# Changing an antibody Fv against a ferredoxin domain

The target is a (2Fe-2S) ferredoxin domain-containing protein from Sphingomonadaceae: MTTVRSDWSRTVLVCAKCSKKLGGGFGPRGKTSLAKALRKELGVKLGRKAPIGIVEVKCLKVCPRGAVTVVDSNDSRTWQIVRAGAPLETVIDALGLDRPDLNGSSQVQHDSAILEA

The starting Fv, numbered sequentially along its heavy chain (HC) and light chain (LC): VH: DVQLQESGPSLVKPSQTLSLTCSVTGDSTFGLAWSWIRKFPGNRLEYMGYVVYDGSPTYNPSLKSRISITRDTSKNQYYLDLNSVTTEDTATYYCANRYLRYWGQGTLVTVSA VL: DIVLTQSPATLSVTPGNSVSLSCRASQSIGGYLHWYQQKSHESPRLLIKYASTLSSGIPSRFSGSGSGTDFTLSINSVETEDFGMYFCQQSYQDIPTFGGGTKLEIK

Predicted starting complex, target first:
């Protein structure tokens, strides 16, 4: 079995189907998918050299109205429902994406409320 | 735990460039977006700007012609350069993450002839 | 810029009593207001995020309320370690601003 190394300390899975249904739903014009908006906000590119993997998956089979389902590899038992237009800072804060995590052992701090736009 | 430490000169002469370094250390650290804030005498706080992982900065418009915020990922360091300082730039300077959840200890920089 | 006006500038209180600190925004900022404590010779510490959410590790005697333009930080039964400066900060704009602070001091 062959392997390829990455620098990802954690993975954030974003439902692509949810994003498509919203026509984006995020960013300054409301036309950007959540995954793309998060990567732009943090200055993180796709690829194995990125510090974290913020990637879309086709469908997570949880399809909330007006929102996007997100799974964080550090807390995969609790899926996040992020409403369209939520400020990116609240999403980043709720997922703990604004703090350093080199080993993937840190628990994501999930606040009880994510502010809606 | 994440530790942030500001370093640089404590005294700078007018018209010179104020240069500070923020070092990020701790058990396991990796920073995505970091900012600089200053506190003037009299307790007024001013957010100066931030830099994201790819090096793209965003600056307070009041400082835009004088400020540069940069990063070195390999050293876990973030830098502030403030050009053409005056005595009005005397303040305690803090580094923090972009959303102000983790703050450094602060370093007093005095601008004096 | 969004101006945050904190009042009073100084608040003297006997330990054990309760107090409320005010922050008023020059325009609506929804719930994007945060409260910090700064004691002498320390860096700011986040107390309340998004108007009413208690930050991790902060004692439950602290609470926040408000939305739009009027915000309140409440401290129930002030303790001696609570004396110091309190600042509000808005994150409605990309470049945030801070209030001028309230000094909480022993009466």
């Amino acid at each position: 079995m062959t392997t390829v190394r990455s620098d990802w300390s954690r993975t954030v899975l974003v439902c692509a189907k949810c994003s498509k249904k919203l026509g984006g739903g995020f960013g300054p014009r409301g036309k950007t998918s959540l995954a793309k908006a998060l990567r732009k906000e943090l200055g993180v590119k796709l690829g194995r050299k990125a510090p974290i993997g913020i990637v879309e998956v086709k469908c997570l089979k949880v399809c909330p109205r007006g929102a996007v389902t997100v799974v964080d590899s550090n807390d995969s038992r609790t899926w996040q429902i992020v409403r369209a237009g939520a400020p990116l800072e609240t999403v980043i804060d709720a997922l703990g994406l604004d703090r350093p995590d080199l080993n993937g052992s840190s628990q994501v701090q999930h606040d009880s409320a994510i502010l809606e736009a | 735990d994440v530790q942030l430490q500001e370093s640089g000169p404590s005294l700078v002469k007018p018209s010179q460039t104020l240069s500070l370094t923020c070092s990020v250390t701790g058990d396991s650290t990796f920073g995505l977006a970091w900012s600089w804030i200053r506190k003037f005498p009299g307790n007024r706080l001013e957010y100066m700007g931030y830099v994201v992982y790819d090096g793209s900065p965003t600056y307070n418009p009041s400082l835009k012609s004088r400020i540069s915020i940069t990063r070195d990922t390999s050293k876990n360091q973030y830098y502030l350069d403030l050009n053409s300082v005056t005595t009005e730039d005397t303040a305690t300077y803090y580094c923090a993450n972009r959303y102000l959840r983790y703050w450094g200890q602060g370093t007093l920089v005095t601008v004096s002839a | 810029d969004i101006v945050l006006t904190q009042s009073p500038a100084t608040l003297s209180v006997t330990p054990g009593n309760s107090v409320s600190l005010s922050c008023r925004a020059s325009q609506s900022i929804g719930g994007y207001l945060h409260w910090y404590q700064q004691k002498s010779h320390e860096s700011p510490r986040l107390l309340i995020k998004y108007a009413s959410t208690l930050s991790s590790g902060i004692p439950s005697r602290f609470s926040g309320s408000g939305s739009g333009t009027d915000f309140t930080l409440s401290i129930n039964s002030v303790e001696t370690e609570d004396f110091g400066m309190y600042f509000c900060q808005q994150s409605y704009q990309d470049i945030p601003t801070f209030g001028g602070g309230t000094k909480l001091e022993i009466k």

All structures and changes in binding are computational predictions, not measurements.

## HC Y99H

Can histidine stand in for tyrosine in CDR-H3? The variant is predicted to bind far worse. In the starting design, our first parent, HC Y99 hydrogen-bonds to target E41 and rests against E89, I92 and D98. The smaller, more polar ring may fill that space poorly, but the variant's pose is too uncertain to tell.

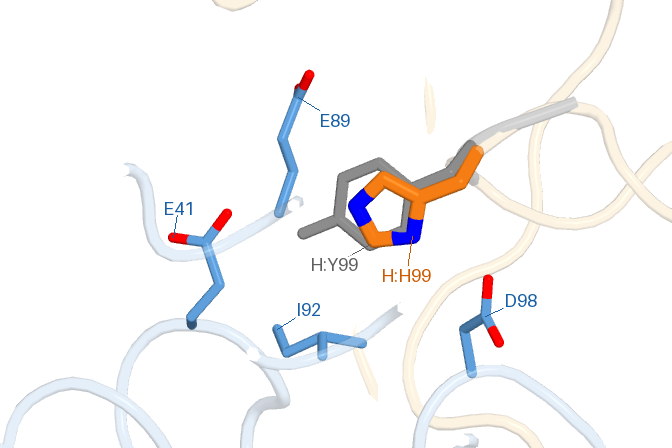
HC Y99H laid onto the parent's pose, with the old side chain gray, the new one orange and target E41, E89, I92 and D98 blue. Here and below, any dashes link polar atoms that lie close in one sampled model; the description keeps to bonds found in a majority of the models.

## HC T29K/A33V

What do larger side chains do in CDR-H1? Predicted binding is improved, and this variant becomes the parent. Neither old residue holds a steady contact. Now HC K29 hydrogen-bonds to the backbone of target D7, and HC V33 meets L42, a natural hydrophobic partner. The pose also shifts, so neither change can take the credit alone.

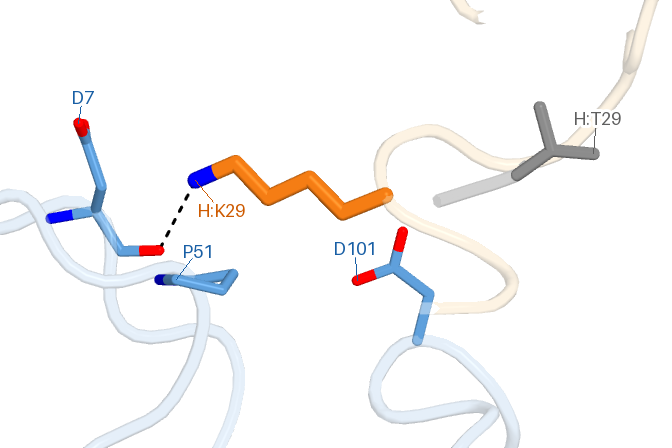
HC T29K near target D7, P51 and D101, with the old binder laid onto the new pose.

## HC D27H/S28A

What if we remove an acid and a hydroxyl from the same loop? This is predicted to destabilize the complex. HC D27 grazes target D101 and L102, and histidine only grazes D101 and N103. HC A28 gains contact with P100, but elsewhere LC K49 loses its salt bridge to target D93, which may outweigh that gain.

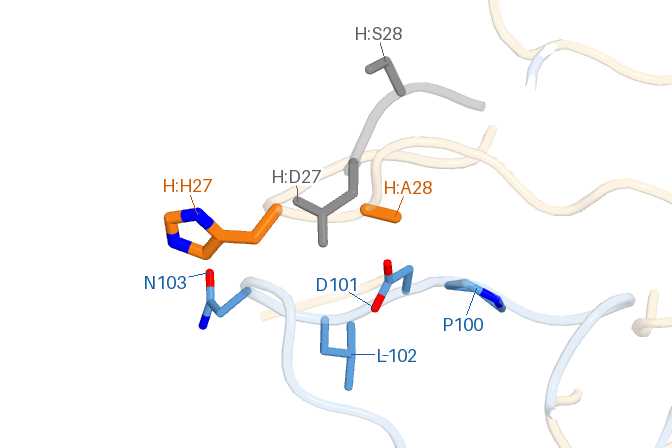
HC D27H/S28A with target P100, D101, L102 and N103.

## HC G31I

How does a branched side chain fare in place of a CDR-H1 glycine? The change is predicted to be advantageous, and it joins the parent. Glycine only skims target D98, R99 and P100, whereas isoleucine settles against D98 and R99. HC D27 also gains a hydrogen bond to the backbone of target D101. Isoleucine probably fills a gap, and may steady its own loop too.

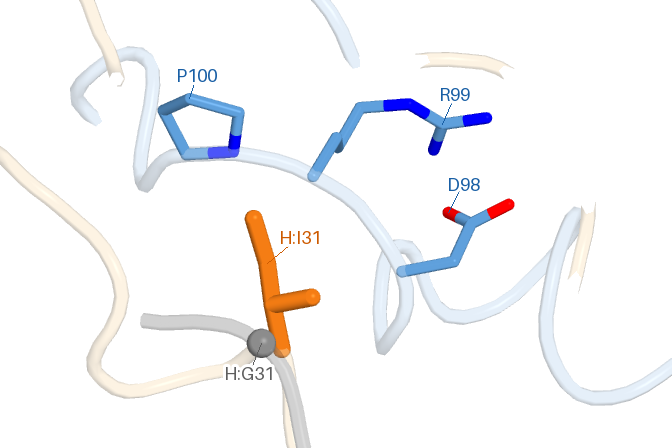
HC G31I with target D98, R99 and P100.

## HC K29T/V52T

Suppose we put threonine into both CDR-H1 and CDR-H2? The variant is predicted to bind worse. In the current parent, HC K29 forms a salt bridge with target D101, which threonine cannot make. HC T52 keeps valine's contact with target L42 but loses G43, and brings a hydroxyl to a nonpolar neighbor. Either change could be responsible.

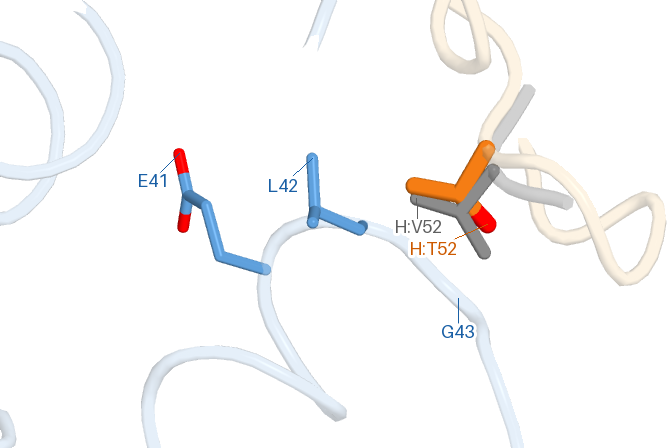
HC V52T with target E41, L42 and G43.

## HC I31V/N97R

What comes of trimming CDR-H1 while adding a positive charge to CDR-H3? Predicted binding is reduced. HC N97 only brushes target D98, while arginine forms a salt bridge with it and touches R99. But valine, one carbon shorter than HC I31, loses steady contact with both. The new charge pair may not repay the lost packing, or arginine may itself be too bulky.

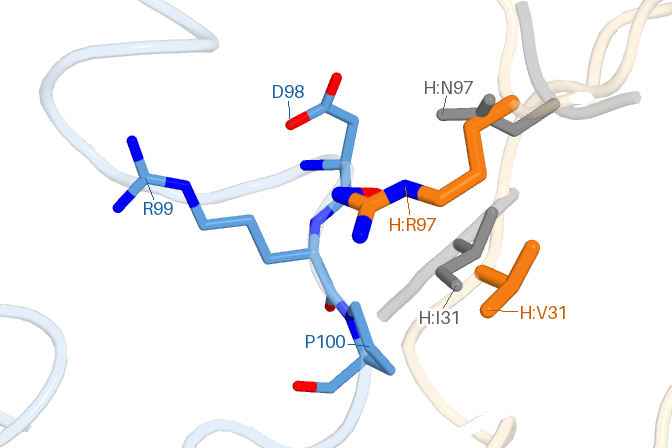
HC I31V/N97R with target D98, R99 and P100.

## HC K29E/F30K

What if the CDR-H1 lysine moves along one place, leaving an acid behind? This is predicted to be damaging. HC E29 gives up the salt bridge and faces target D101 with a like charge. HC F30 spreads across target S9, R10, L97 and D101, but lysine keeps only D101. The pose shifts, plausibly because both charge pairing and aromatic packing are gone.

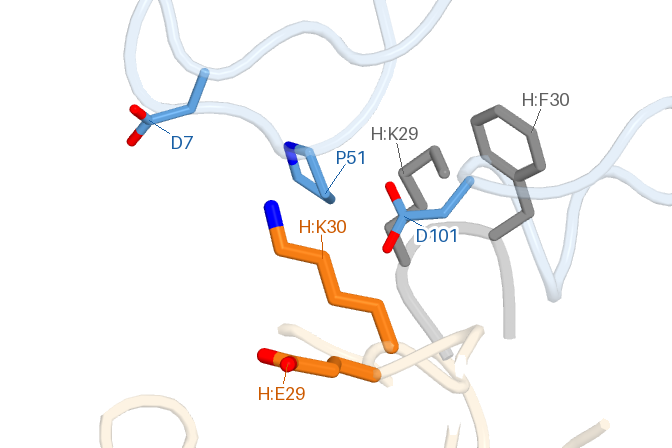
HC K29E/F30K near target D7, P51 and D101, with the old binder laid onto the new pose.

## HC V52K

How about a long, charged side chain in CDR-H2? It is predicted to bind worse. Lysine keeps valine's contacts with target L42 and G43, reaches E41 and hydrogen-bonds to the backbone of K40. Meanwhile, HC D27 lets go of target D101. Local gains need not help the whole interface, and a compact nonpolar residue seems better suited beside L42.

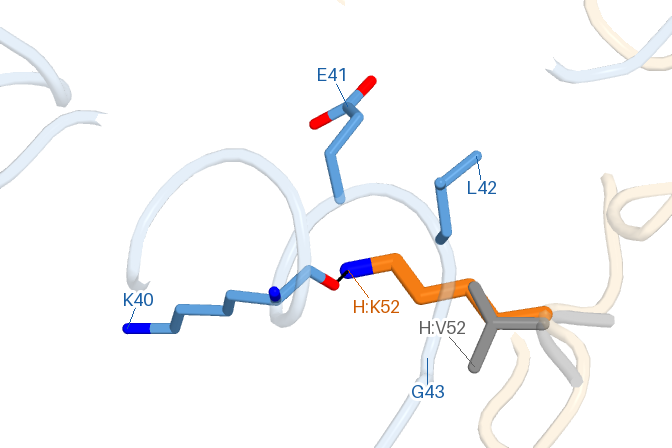
HC V52K with target K40, E41, L42 and G43.

## HC Y99F/LC Y50R

What happens when we replace a tyrosine in each chain? The pair is predicted to be tolerated, with binding about unchanged, so the parent stays. HC F99 loses the hydrogen bond to target E41 and the contact with D98, but keeps E89 and I92. In CDR-L2, LC R50 trades a hydrogen bond to target E89 for a salt bridge with D93. The HC 99 ring may matter more than its hydroxyl, although the new bridge could mask a loss.

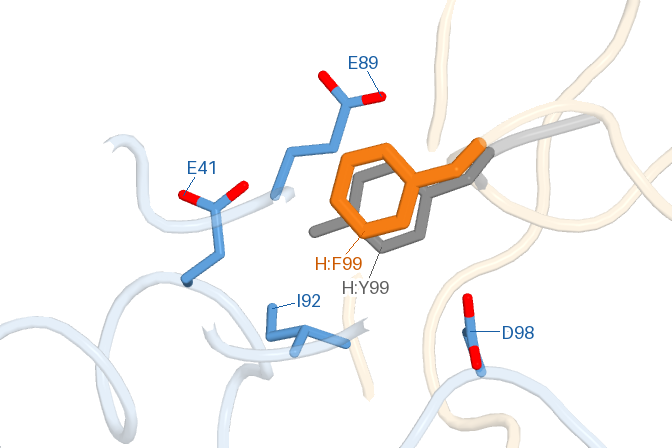
HC Y99F with target E41, E89, I92 and D98.

## HC D54R/N97T

Where does a charge reversal in CDR-H2 lead when paired with threonine in CDR-H3? Predicted binding is reduced. HC R54 keeps the backbone hydrogen bond to target G43 and reaches K45, another positive residue. HC T97 turns a glancing contact with target D98 into hydrogen bonds, but HC D27 loses P100 and D101. That loss, or the meeting of like charges, may explain the result.

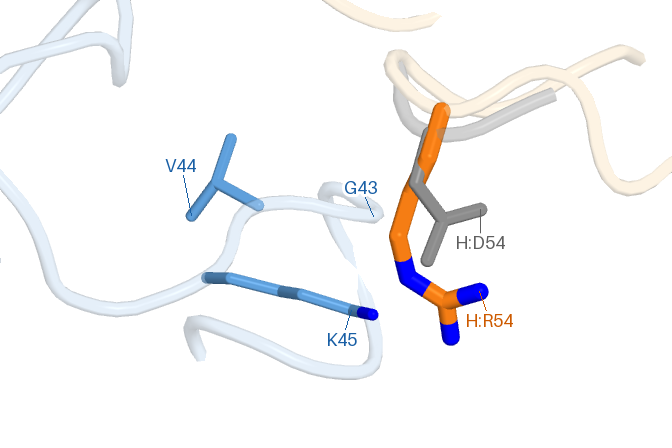
HC D54R with target G43, V44 and K45.

## HC K29L/V33L

Does leucine suit these CDR-H1 positions? The variant is predicted to destabilize the complex. HC L29 replaces the salt bridge to target D101 with a backbone hydrogen bond. HC L33 keeps L42 and adds D98, but the pose shifts and HC V2 and D27 leave target P100. The missing charge or the extra bulk could be the cause.

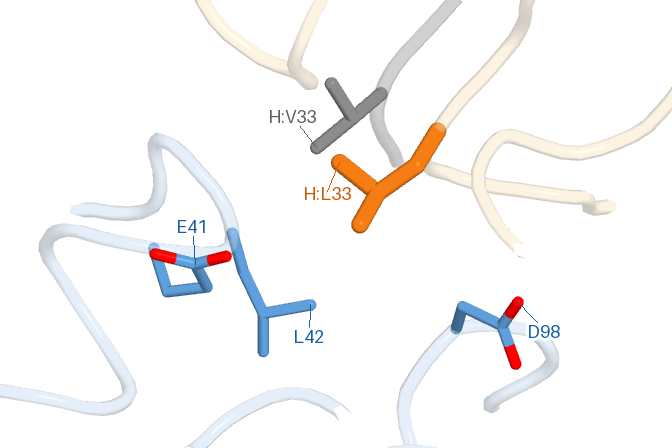
HC V33L with target E41, L42 and D98.

## HC V52G/Y102M

What if CDR-H2 sheds a side chain and CDR-H3 a ring? The variant is predicted to bind worse. Glycine hardly reaches target L42 and G43, where HC V52 sits. HC Y102 lies against target R99 and P100, but methionine only skims them, perhaps because a flexible chain covers them less well than a flat ring. Both sites lose packing.

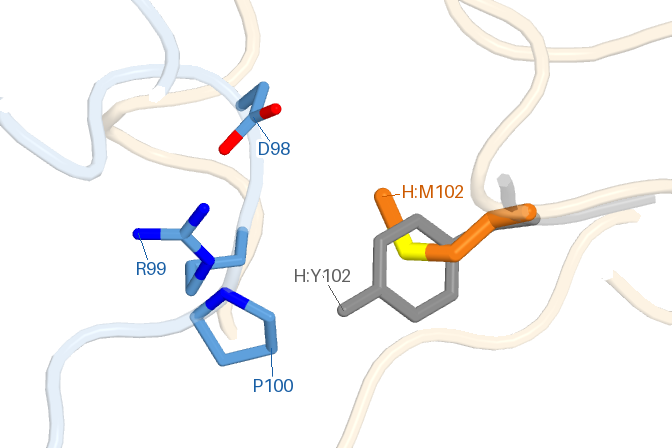
HC Y102M with target D98, R99 and P100.

## HC D54T

Can threonine replace the CDR-H2 aspartate? The change is predicted to be damaging. The backbone hydrogen bond to target G43 survives and a contact with K45 appears, so the local contacts do not explain the outcome. Aspartate may offer longer-range attraction to that lysine, which would also fit the arginine variant.

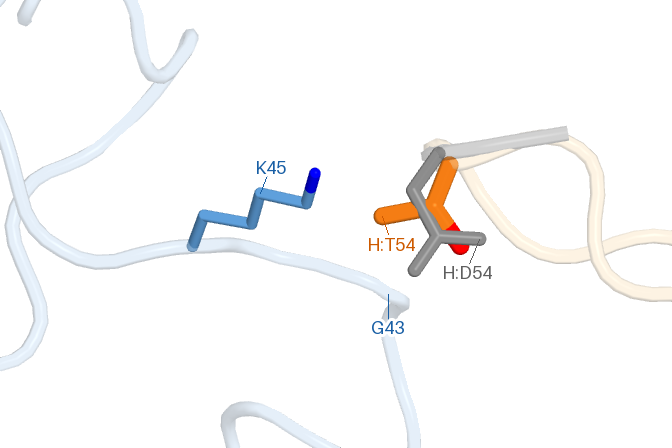
HC D54T with target G43 and K45.

## LC Y32L/P96F

How does the complex respond to changes in CDR-L1 and CDR-L3? They are predicted to stabilize it, and both enter the parent. LC L32 touches target P87 as tyrosine does, and neither residue at LC 96 makes steady contact. The gains appear in the other chain: HC F30 reaches target I52 and forms a backbone hydrogen bond with D98, and HC N97 closes on D98. The effect may be indirect, through how the chains sit together.

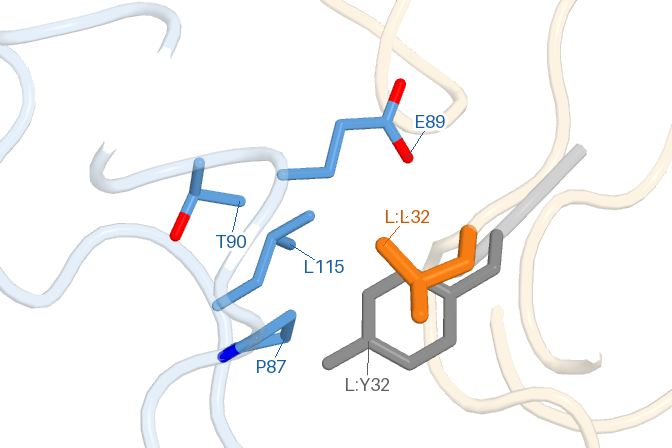
LC Y32L with target P87, E89, T90 and L115.

## HC Y99N/LC Y50I

What if both tyrosines give way to smaller residues without rings? Predicted binding is reduced. HC N99 hydrogen-bonds to target D98 but abandons E41, E89 and I92. LC I50 still touches target T90 and D93, but loses E89 and the hydrogen bond that tyrosine makes to D93 in this parent. Alongside the histidine and phenylalanine variants, this suggests HC 99 needs a large, mostly nonpolar ring.

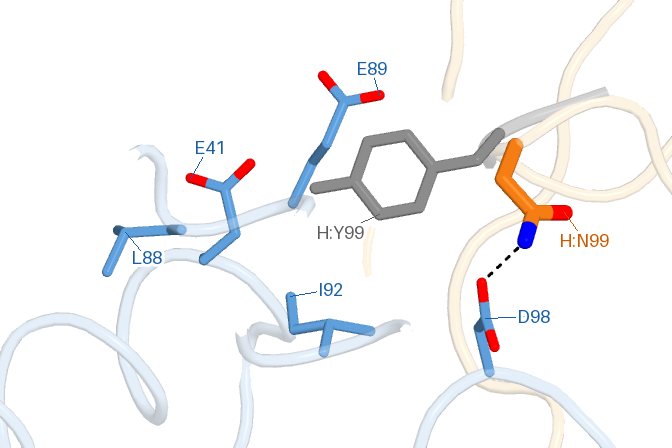
HC Y99N with target E41, L88, E89, I92 and D98.

## HC D54T/LC L32A

What does the CDR-H2 threonine do alongside an alanine in CDR-L1? The variant is predicted to bind far worse. HC T54 again keeps target G43 and adds K45. Alanine loses the contact of LC L32 with target P87, and several HC contacts with D98 vanish. HC D54T alone costs less, though in an earlier parent, so shortening LC 32 probably adds to the damage.

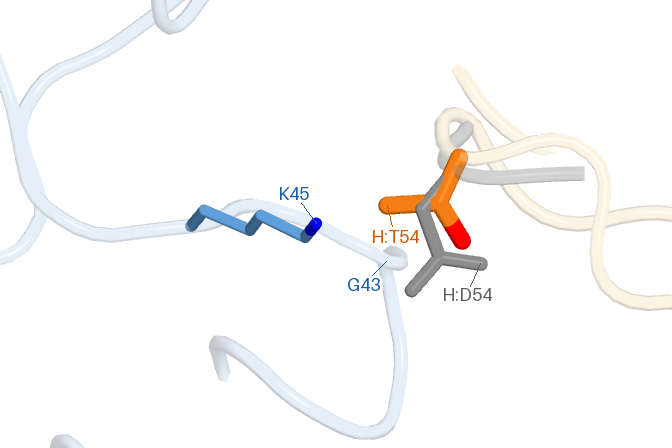
HC D54T with target G43 and K45.

## HC I31K

Would lysine serve in place of the CDR-H1 isoleucine? It is predicted to bind worse. HC I31 lies against target D98 and R99, while lysine holds neither and finds no salt bridge. HC F30 also loses its backbone bond to D98. The site seems to reward a snug hydrophobic shape, and target R99 may repel the new charge.

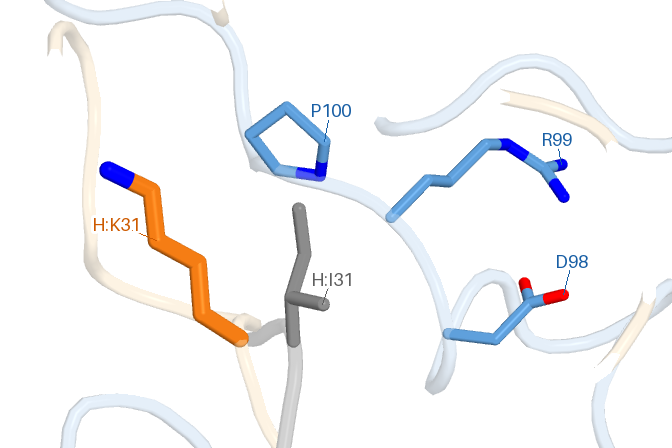
HC I31K with target D98, R99 and P100.

## HC N97E/LC S91N

What about an acid in CDR-H3 and an amide in CDR-L3? The pair is predicted to destabilize the complex. In this parent, HC N97 hydrogen-bonds to the side chain and backbone of target D98. Glutamate loses those bonds and puts like charges together. LC N91 keeps serine's hydrogen bond to target E89 and adds packing, so repulsion at D98 is the likelier cause.

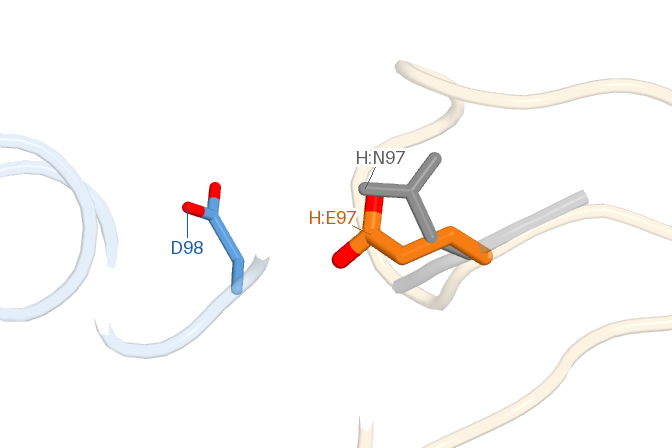
HC N97E with target D98.

## What this target wants from a binder

The best design carries HC T29K/G31I/A33V and LC Y32L/P96F. It is predicted to bind far better than the starting Fv, with a confidently modelled interface.

Its sequence: VH: DVQLQESGPSLVKPSQTLSLTCSVTGDSKFILVWSWIRKFPGNRLEYMGYVVYDGSPTYNPSLKSRISITRDTSKNQYYLDLNSVTTEDTATYYCANRYLRYWGQGTLVTVSA VL: DIVLTQSPATLSVTPGNSVSLSCRASQSIGGLLHWYQQKSHESPRLLIKYASTLSSGIPSRFSGSGSGTDFTLSINSVETEDFGMYFCQQSYQDIFTFGGGTKLEIK

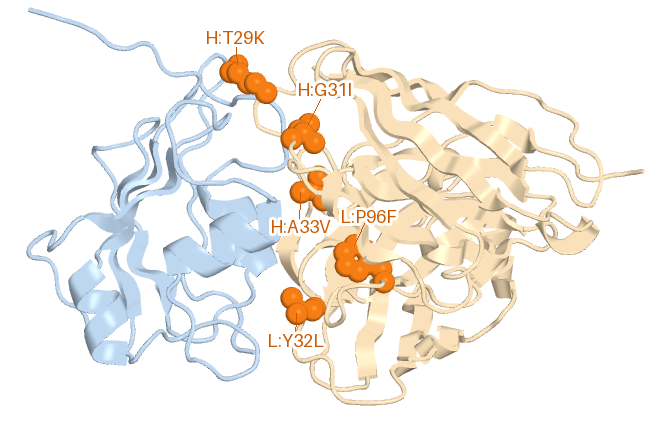
The final complex, with the target pale blue, the binder pale orange and the side chains that differ from the start as orange spheres.

Along the target's L97 to D101 loop, the predictions favor close packing with well-placed polar groups. That means isoleucine at HC 31 against D98 and R99, aromatic rings at HC 30 and 102, lysine at HC 29 for D101 and asparagine at HC 97 for D98. Around target L42 and G43, they favor compact valines at HC 33 and 52, with aspartate kept at HC 54.

At the target helix bearing E89, I92 and D93, they favor a large ring at HC 99 and hydrogen-bonding or positive partners at LC 49, 50 and 91. Nearby, LC 32 should be long enough to reach P87. Many of these preferences come from paired changes and are less certain than those for HC 31, 52 and 54, which also have single changes behind them.

The predictions argue against acids facing target D98 or D101, lysine at HC 31 or 52, and smaller polar residues at HC 99. They also warn against judging a change by its own new contacts, since several variants that gain locally loosen CDR-H1's hold on the target loop and are predicted to bind worse.